The target is an NlpC/P60 domain-containing protein from Pseudomonadota, possibly a single domain of it.

Target sequence: MSGADRIVAAARGWIGTPYRHQASHPGAGCDCLGLVRGVWREIAGAEPEVAPAYSRDWAEPQGQEALWEAARRHLIARHFHAALRPGEILLFRMREGAVAKHLGILSVAGSAPRFIHAYSGHGVIESQLTRPWSRRIVARFAFPFAFPTTDEEIS

Starting minibinder: QRRRRRRRFLRRFRRLFRKLLSLRGKDRRAALRILRRILRLERRYGYYDEMLEDIYEDLKENPENFDDDILQAFMFYQYFKEFLQ

Co-folded model of the target and the binder:
């Protein structure tokens, strides 16, 4: 089973988890970062750092991209225009001028792509990556264990 | 004052989004009408964002995306509401 297959299977196991800010407990509660952290723990056994407490308006007063910078530290950046691959992590900016703070895990590639994410009021779900969603992607990442080593994965 | 104008916008915005969510899985044409009203409200108050227009156009062109587009619109509402507070 490939690293990508393991990631997607793990993420699908979280579907139905209620939304809870700063939580990462499958079936009990998580937010979008908590989902990514949980998948990491399930596959790698540990997380790379203890996540600091954060507000719902992450770095909004200063315009800091704290989530984006953390993703750059711990994940492998993907070329923005490369073909979508299941298991990659998508970072979204939901509004121009806001900090990018929504995450999802691509579950299906191809002509009708889908992703798994957590959001308030509905928990962890799998959604179609429709044009409104795809136009909000600002960065793409991979877990270190997602794909075989290639030139594309060397940072 | 900008705070008072912002609170009026948020009350109306919330009301329209409650109506929109109640139409999910039920009435696509009514949902399109509500989305147009939300877009007009955004322009009137100076809070326009391309996200809801993109959702509106996707829903018009791709009826099969109805449920997902409504969920995305609700997601936008939650992020936008937090942004304005």
């Amino acid at each position: 089973m490939s690293g990508a297959d393991r990631i997607v299977a793990a993420a699908r196991g979280w579907i139905g988890t209620p939304y809870r800010h700063q939580a990462s407990h499958p079936g009990a509660g998580c937010d979008c970062l908590g989902l990514v952290r949980g998948v990491w723990r399930e596959i790698a056994g540990a997380e790379p750092e203890v996540a600091p407490a954060y507000s719902r308006d992450w770095a909004e007063p200063q315009g800091q991209e704290a989530l984006w910078e953390a993703a750059r530290r711990h994940l492998i950046a993907r070329h923005f225009h490369a073909a979508l691959r299941p298991g990659e992590i998508l970072l979204f900016r939901m509004r121009e001028g806001a900090v990018a703070k929504h995450l999802g895990i691509l579950s299906v590639a191809g002509s009708a792509p889908r992703f798994i994410h957590a959001y308030s009021g509905h928990g962890v779900i799998e959604s179609q990556l429709t044009r409104p969603w795809s136009r909000r992607i600002v960065a793409r990442f991979a877990f270190p264990f997602a794909f075989p080593t290639t030139d594309e994965e060397i940072s | 004052q900008r705070r008072r104008r912002r609170r009026r916008f948020l009350r109306r915005f919330r009301r329209l989004f409650r109506k929109l969510l109640s139409l999910r899985g039920k009435d696509r044409r009514a949902a399109l009408r509500i989305l147009r009203r939300i877009l007009r409200l955004e322009r009137r108050y100076g809070y326009y964002d391309e996200m809801l227009e993109d959702i509106y156009e996707d829903l018009k062109e791709n009826p099969e995306n109805f449920d997902d587009d409504i969920l995305q619109a609700f997601m936008f509402y939650q992020y936008f509401k937090e942004f304005l507070q």

All structures and binding effects described here are predicted by computation, and none has been measured.

Trial 1 substitutes D to S at position 58, in the binder's third helix, and scores below the starting design, which remains the baseline. D58 rests against target P132, whereas the serine variant has no reliably placed complex. The aspartate may contribute through its shape or its charge near the target's arginines, although it forms no salt bridge.

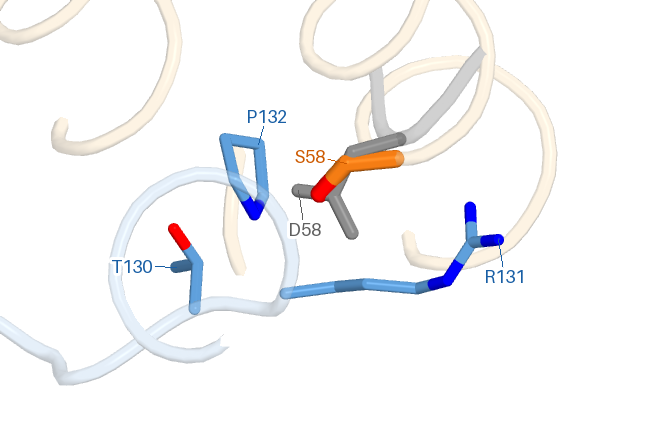
D to S at binder position 58 beside target T130, R131 and P132, with the old side chain gray, the new one orange and target residues blue. Dashes in these pictures mark polar contacts in a single prediction; a bond that most other predictions lack is treated as absent in the text.

Trial 2 changes E to S at position 50, also in helix 3, and predicted affinity increases. The glutamate's salt bridge with target R135 gives way to a serine hydrogen bond with target R136, while binder L71 loses contact with target H122. A short polar side chain may fit beside these arginines at less cost than a long, flexible one. S50 enters the baseline.

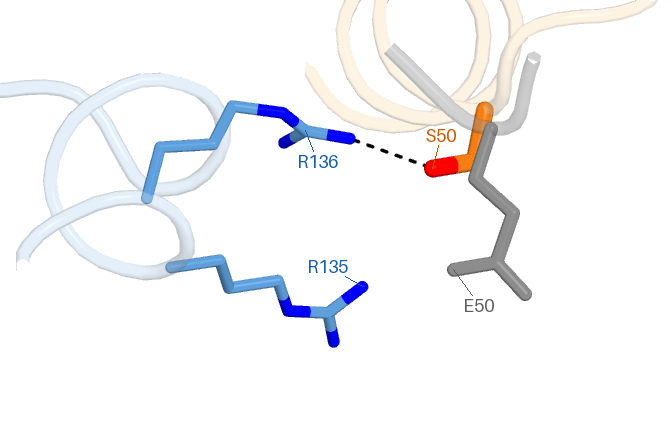
E to S at binder position 50, with target R135 and R136.

Trial 3, D to N at position 69 in helix 4, is predicted to be neutral. D69 only grazes target T130, and the asparagine has no lasting contact, so the charge here seems to matter little. Binder L71 regains target H122 without evident benefit. The baseline keeps D69.

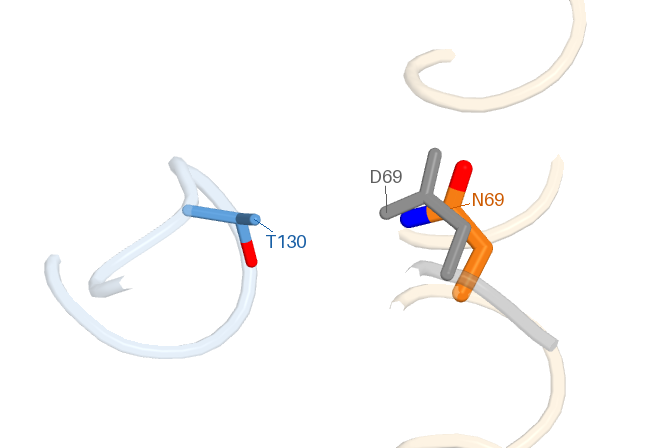
D to N at binder position 69, with target T130.

In trial 4, D to Y at position 58 scores below the baseline. The ring extends the contact from target P132 to T130 and R131. Elsewhere, binder L71 and M75 pick up target H122 and I125, respectively, but binder D49 loses its salt bridge with target R95. Both a smaller and a larger uncharged residue fall short, which suggests that the aspartate's charge or particular fit matters more than added surface.

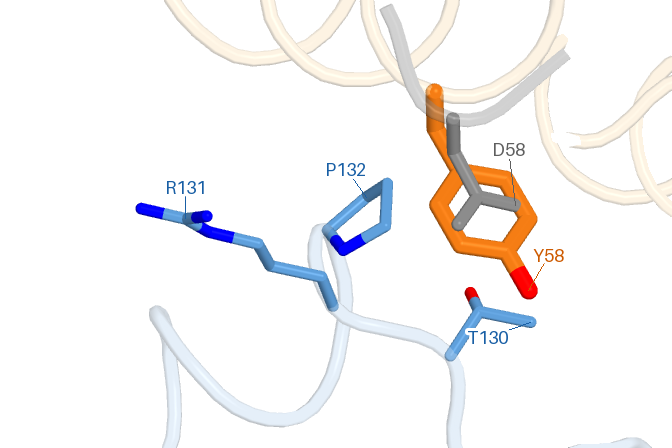
D to Y at binder position 58, with target T130, R131 and P132.

Trial 5 makes D to S at position 54, in helix 3, and predicted affinity decreases sharply. D54 forms salt bridges with both target R135 and R136 and also lies against P132. With serine, the model cannot place the binder with confidence. A carboxylate shared between two arginines is probably an anchor that a hydroxyl cannot replace.

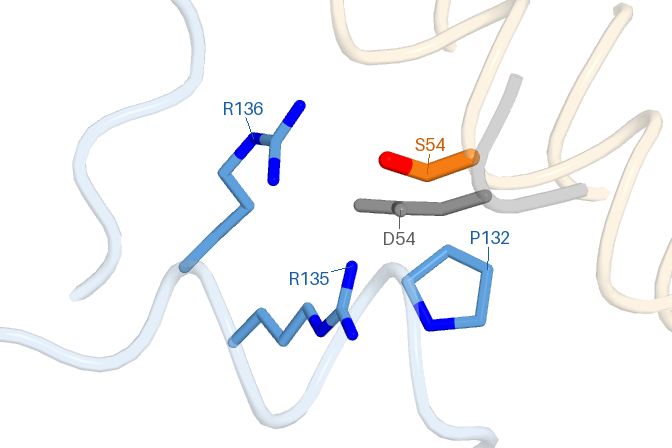
D to S at binder position 54, with target P132, R135 and R136.

Trial 6 substitutes Q to L at position 72, in helix 4, and is predicted to be strongly beneficial. The glutamine hydrogen-bonds to target T130 and the backbone of Q128, and touches W133. Leucine gives up both bonds and nestles against target P132 and W133, while binder L71 again reaches target H122. Covering the proline and tryptophan rings with a nonpolar side chain appears to be worth more than those hydrogen bonds. L72 is carried forward.

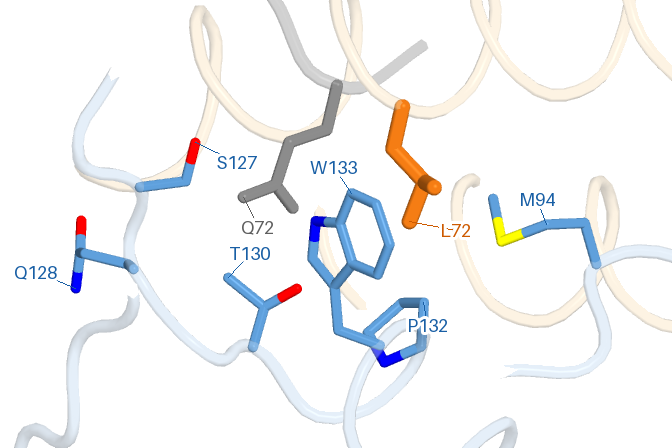
Q to L at binder position 72, with nearby target residues including Q128, T130, P132 and W133.

With trial 7, F to R at position 83 near the end of helix 4, predicted affinity decreases. The phenylalanine lies against target R95. Arginine keeps that contact but brings two positive charges together, and binder D54 loses its packing against target R135. Removing the aromatic ring is a plausible cost, perhaps compounded by repulsion.

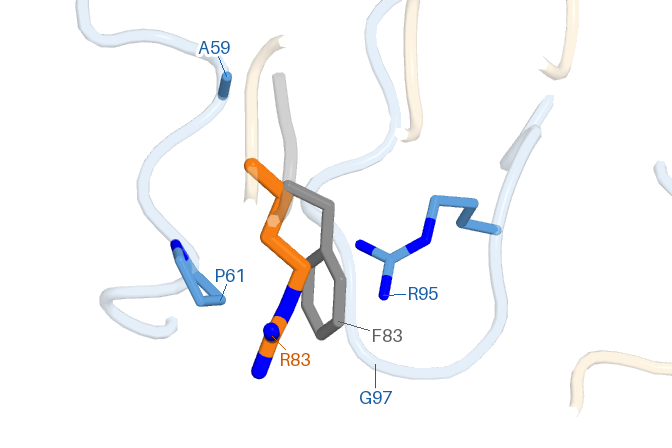
F to R at binder position 83, with target A59, P61, R95 and G97.

Trial 8, F to Y at position 83, scores level with the baseline. Tyrosine meets target R95 just as phenylalanine does, consistent with the ring doing the work and the hydroxyl adding little. F83 stays.

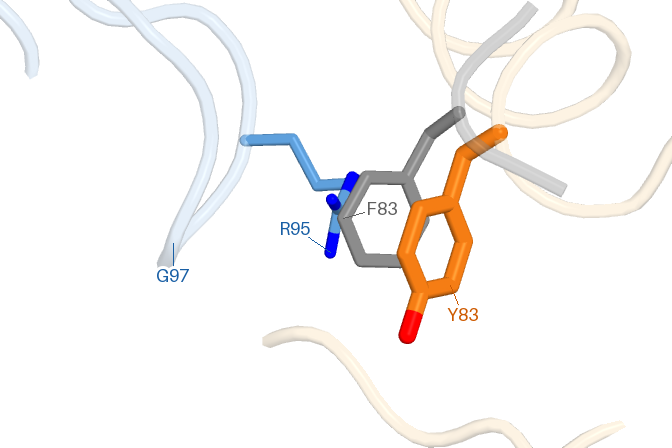
F to Y at binder position 83, with target R95 and G97.

Trial 9 combines F to Y at position 74 with F to E at position 80, both in helix 4, and scores above the baseline. The ring at 74 shifts from target H122 to Y119. At 80, packing against target R95 becomes a salt bridge with it, and binder F83 also gains target G97 and A98. The charge pairing is chemically attractive, but the gain cannot be assigned to either substitution alone. Both enter the baseline.

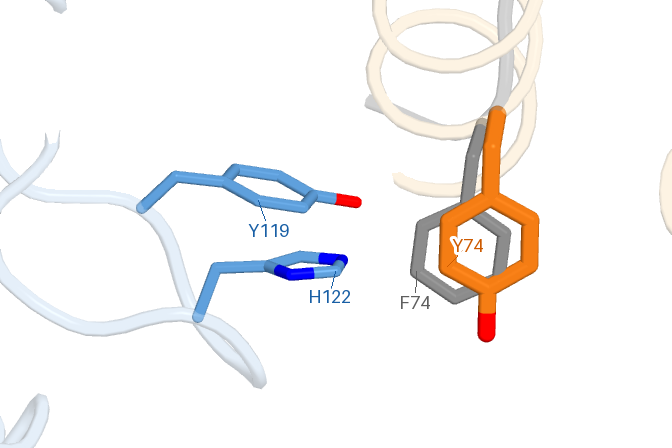
F to Y at binder position 74, with target Y119 and H122.

Trial 10 pairs D to N at position 69 with M to F at position 75, in helix 4, and predicted affinity is essentially unchanged. Phenylalanine occupies the methionine's pocket among target M94, H102, Y119 and W133. Position 69 stays peripheral, brushing target P132 but no longer T130, and binder L72 gains a backbone hydrogen bond with target Y119. The ring fits in this model without an advantage, and neither substitution is kept.

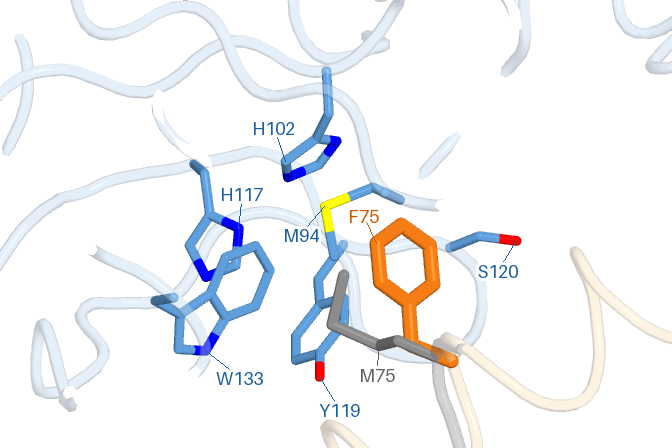
M to F at binder position 75, with target M94, H102, H117, Y119, S120 and W133.

Trial 11 makes Y to Q at position 47, in the loop before helix 3, together with M to F at position 75, and scores far below the baseline. The binder docks differently, and neither new residue holds a contact. Y47 only skims target R95, whereas M75 fills a pocket, so position 75 is the likelier cause, although this pair cannot establish that.

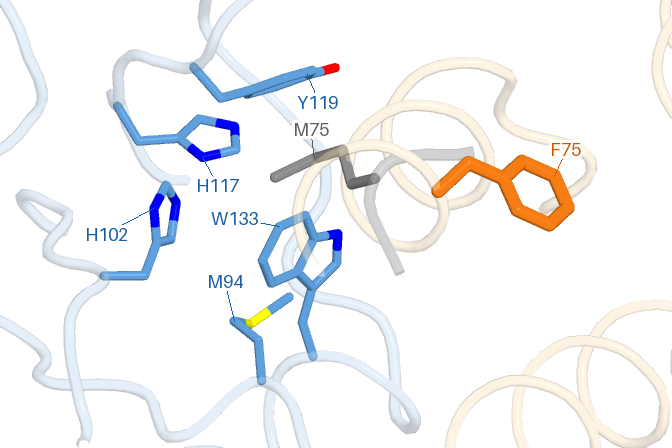
M to F at binder position 75, with target M94, H102, H117, Y119 and W133.

Trial 12, D to R at position 68 in helix 4, is predicted to be strongly deleterious. The aspartate has only a glancing contact with target Q128, while arginine both lies against it and hydrogen-bonds to it. These contacts do not explain the loss. One possibility is that reversing the charge is unfavorable near this arginine-rich face of the target.

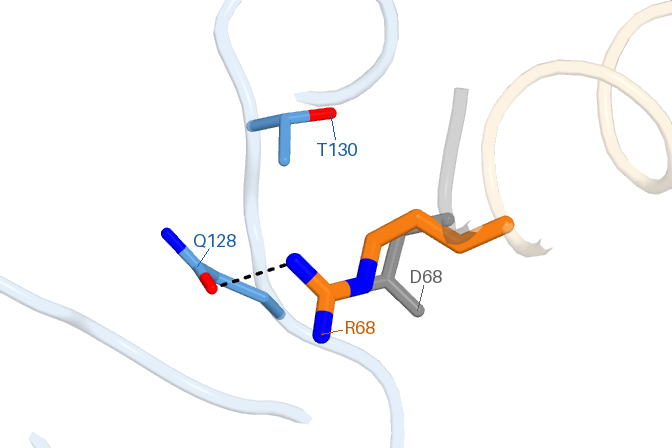
D to R at binder position 68, with target Q128 and T130.

In trial 13, N to K at position 65, in helix 4, accompanies D to N at position 69, and predicted affinity decreases. Lysine keeps the contact of N65 with target T130 but loses its hydrogen bond to target Q128. Position 69 still just brushes target T130 and P132. Since N69 alone is neutral on an earlier baseline, suspicion falls on the lost bond or the added positive charge at 65.

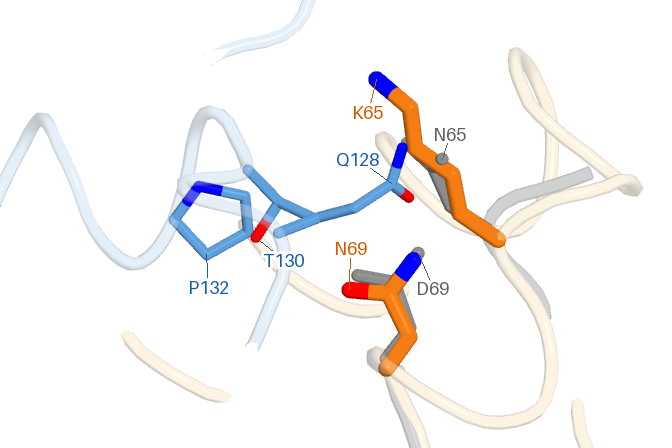
N to K at binder position 65 and D to N at 69, with target Q128, T130 and P132.

Trial 14 makes M to F at position 75 alone and scores far below the baseline. As in trial 11, the binder adopts another orientation, and position 75 leaves the pocket formed by target M94, H102, Y119 and W133. This substitution is thus enough to produce a large predicted loss. Flexible methionine may fit more readily than a rigid ring, but the contacts do not reveal why the ring is tolerated alongside N69 in trial 10.

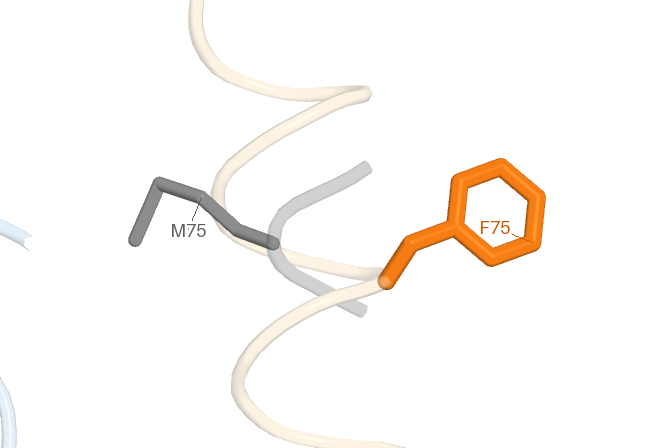
M to F at binder position 75, with the old binder laid onto the new pose and no target residue near enough to draw.

Trial 15 joins Y to Q at position 47 with F to R at position 83 and is predicted to be neutral. Q47 gains a backbone hydrogen bond with target R95. R83 sits against that same arginine, like charge beside like, and gives up target G97 and A98. Binder Y74 gains target H122 and binder Y79 gains target R95 and A98, while binder D49 loses its salt bridge with R95. The new contacts may offset the cost of R83 seen in trial 7, though the baselines differ. Neither substitution is adopted.

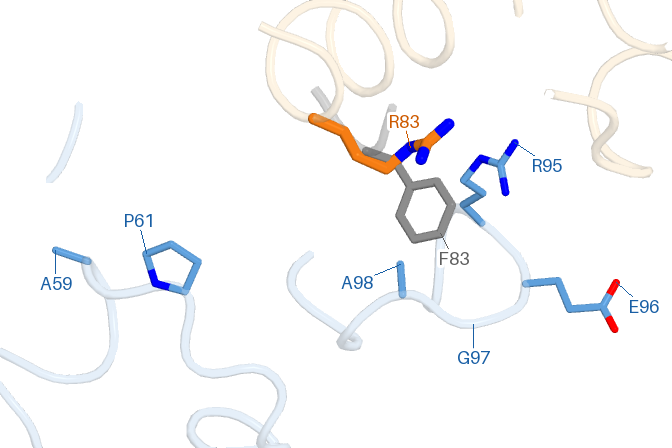
F to R at binder position 83, with target A59, P61, R95, E96, G97 and A98.

Trial 16, R to V at position 18 in helix 1, leaves predicted affinity about the same. Neither residue makes a persistent contact with the target, which probably accounts for the indifference. R18 is retained.

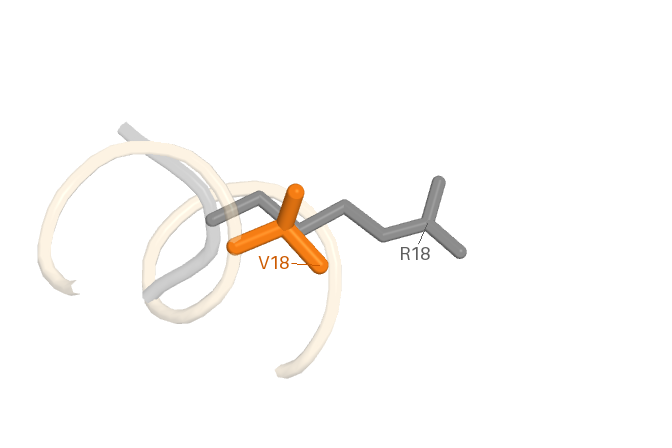
R to V at binder position 18, with no target residue near enough to draw.

Trial 17 substitutes F to D at position 83 and is predicted to be deleterious. Aspartate forms a salt bridge with target R95 but loses the ring's contacts with target G97 and A98. Binder D49 and E80 both lose their own bridges to R95, so the new carboxylate seems to compete with existing partners. As single substitutions, both charges fare worse at 83 while tyrosine is tolerated, pointing to a preference for an aromatic ring.

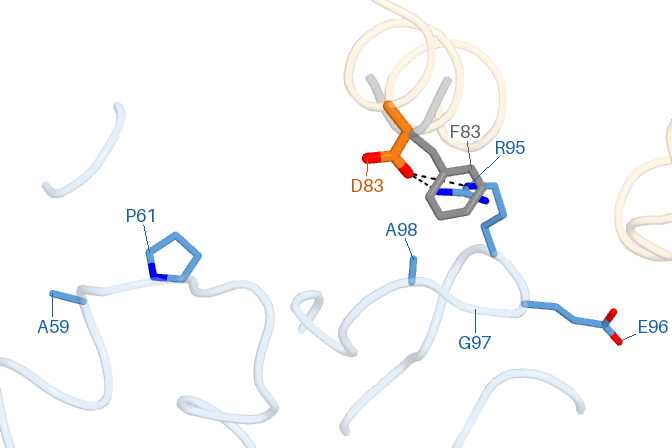
F to D at binder position 83, with target A59, P61, R95, E96, G97 and A98.

Trial 18 changes I to R at position 55, in helix 3, and predicted affinity decreases steeply. Isoleucine sits against target P132, and the arginine variant yields no dependable binding arrangement. It probably both spoils a nonpolar contact and brings positive charge close to target R135 and R136.

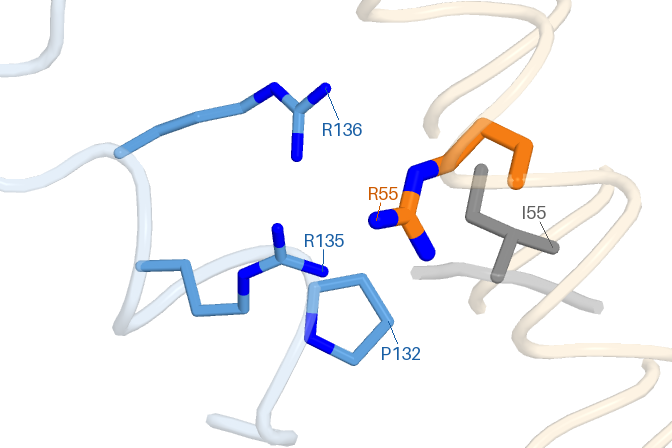
I to R at binder position 55, with target P132, R135 and R136.

The best design overall is that of trial 9, carrying E to S at position 50, Q to L at 72, F to Y at 74 and F to E at 80. It scores far above the starting design, and its interface is predicted with confidence.

Final minibinder: QRRRRRRRFLRRFRRLFRKLLSLRGKDRRAALRILRRILRLERRYGYYDSMLEDIYEDLKENPENFDDDILLAYMFYQYEKEFLQ

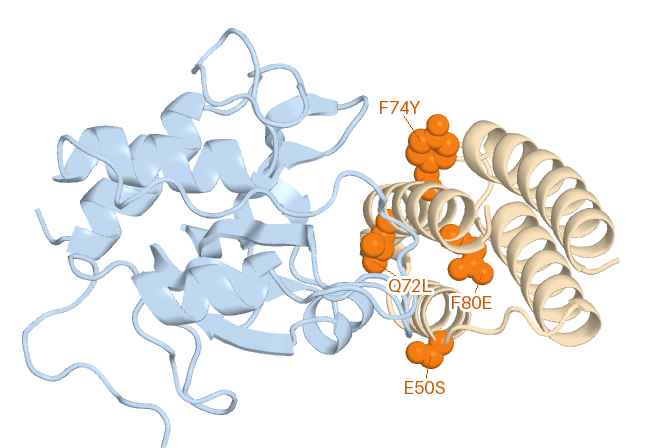
The final complex, with the target pale blue, the binder pale orange and side chains that differ from the start as orange spheres.

Against this target, the predictions favor a nonpolar center flanked by acidic and polar contacts. Binder I55 and L72 cover target P132, with L72 also meeting W133, and flexible binder M75 fills the pocket of target M94, H102, Y119 and W133. On one side, the favored arrangement has an aspartate at binder position 54 bridging target R135 and R136, a serine at 50, an aspartate at 58, and an asparagine at 65 hydrogen-bonding to target Q128. On the other, target R95 pairs with binder D49 and E80 and lies against an aromatic ring at 83. E80 and Y74, which contacts target Y119, are supported only as a pair.

The predictions disfavor removing the carboxylates at binder positions 54 and 58, adding positive charge at 55, 68 and probably 65, and exchanging the ring at 83 for either charge on its own. Phenylalanine at 75 is risky, while the substitutions at 18 and 69 make little difference. An extra hydrogen bond or salt bridge does not by itself raise predicted affinity, and the largest gain comes from trading hydrogen bonds for nonpolar contact with target P132 and W133.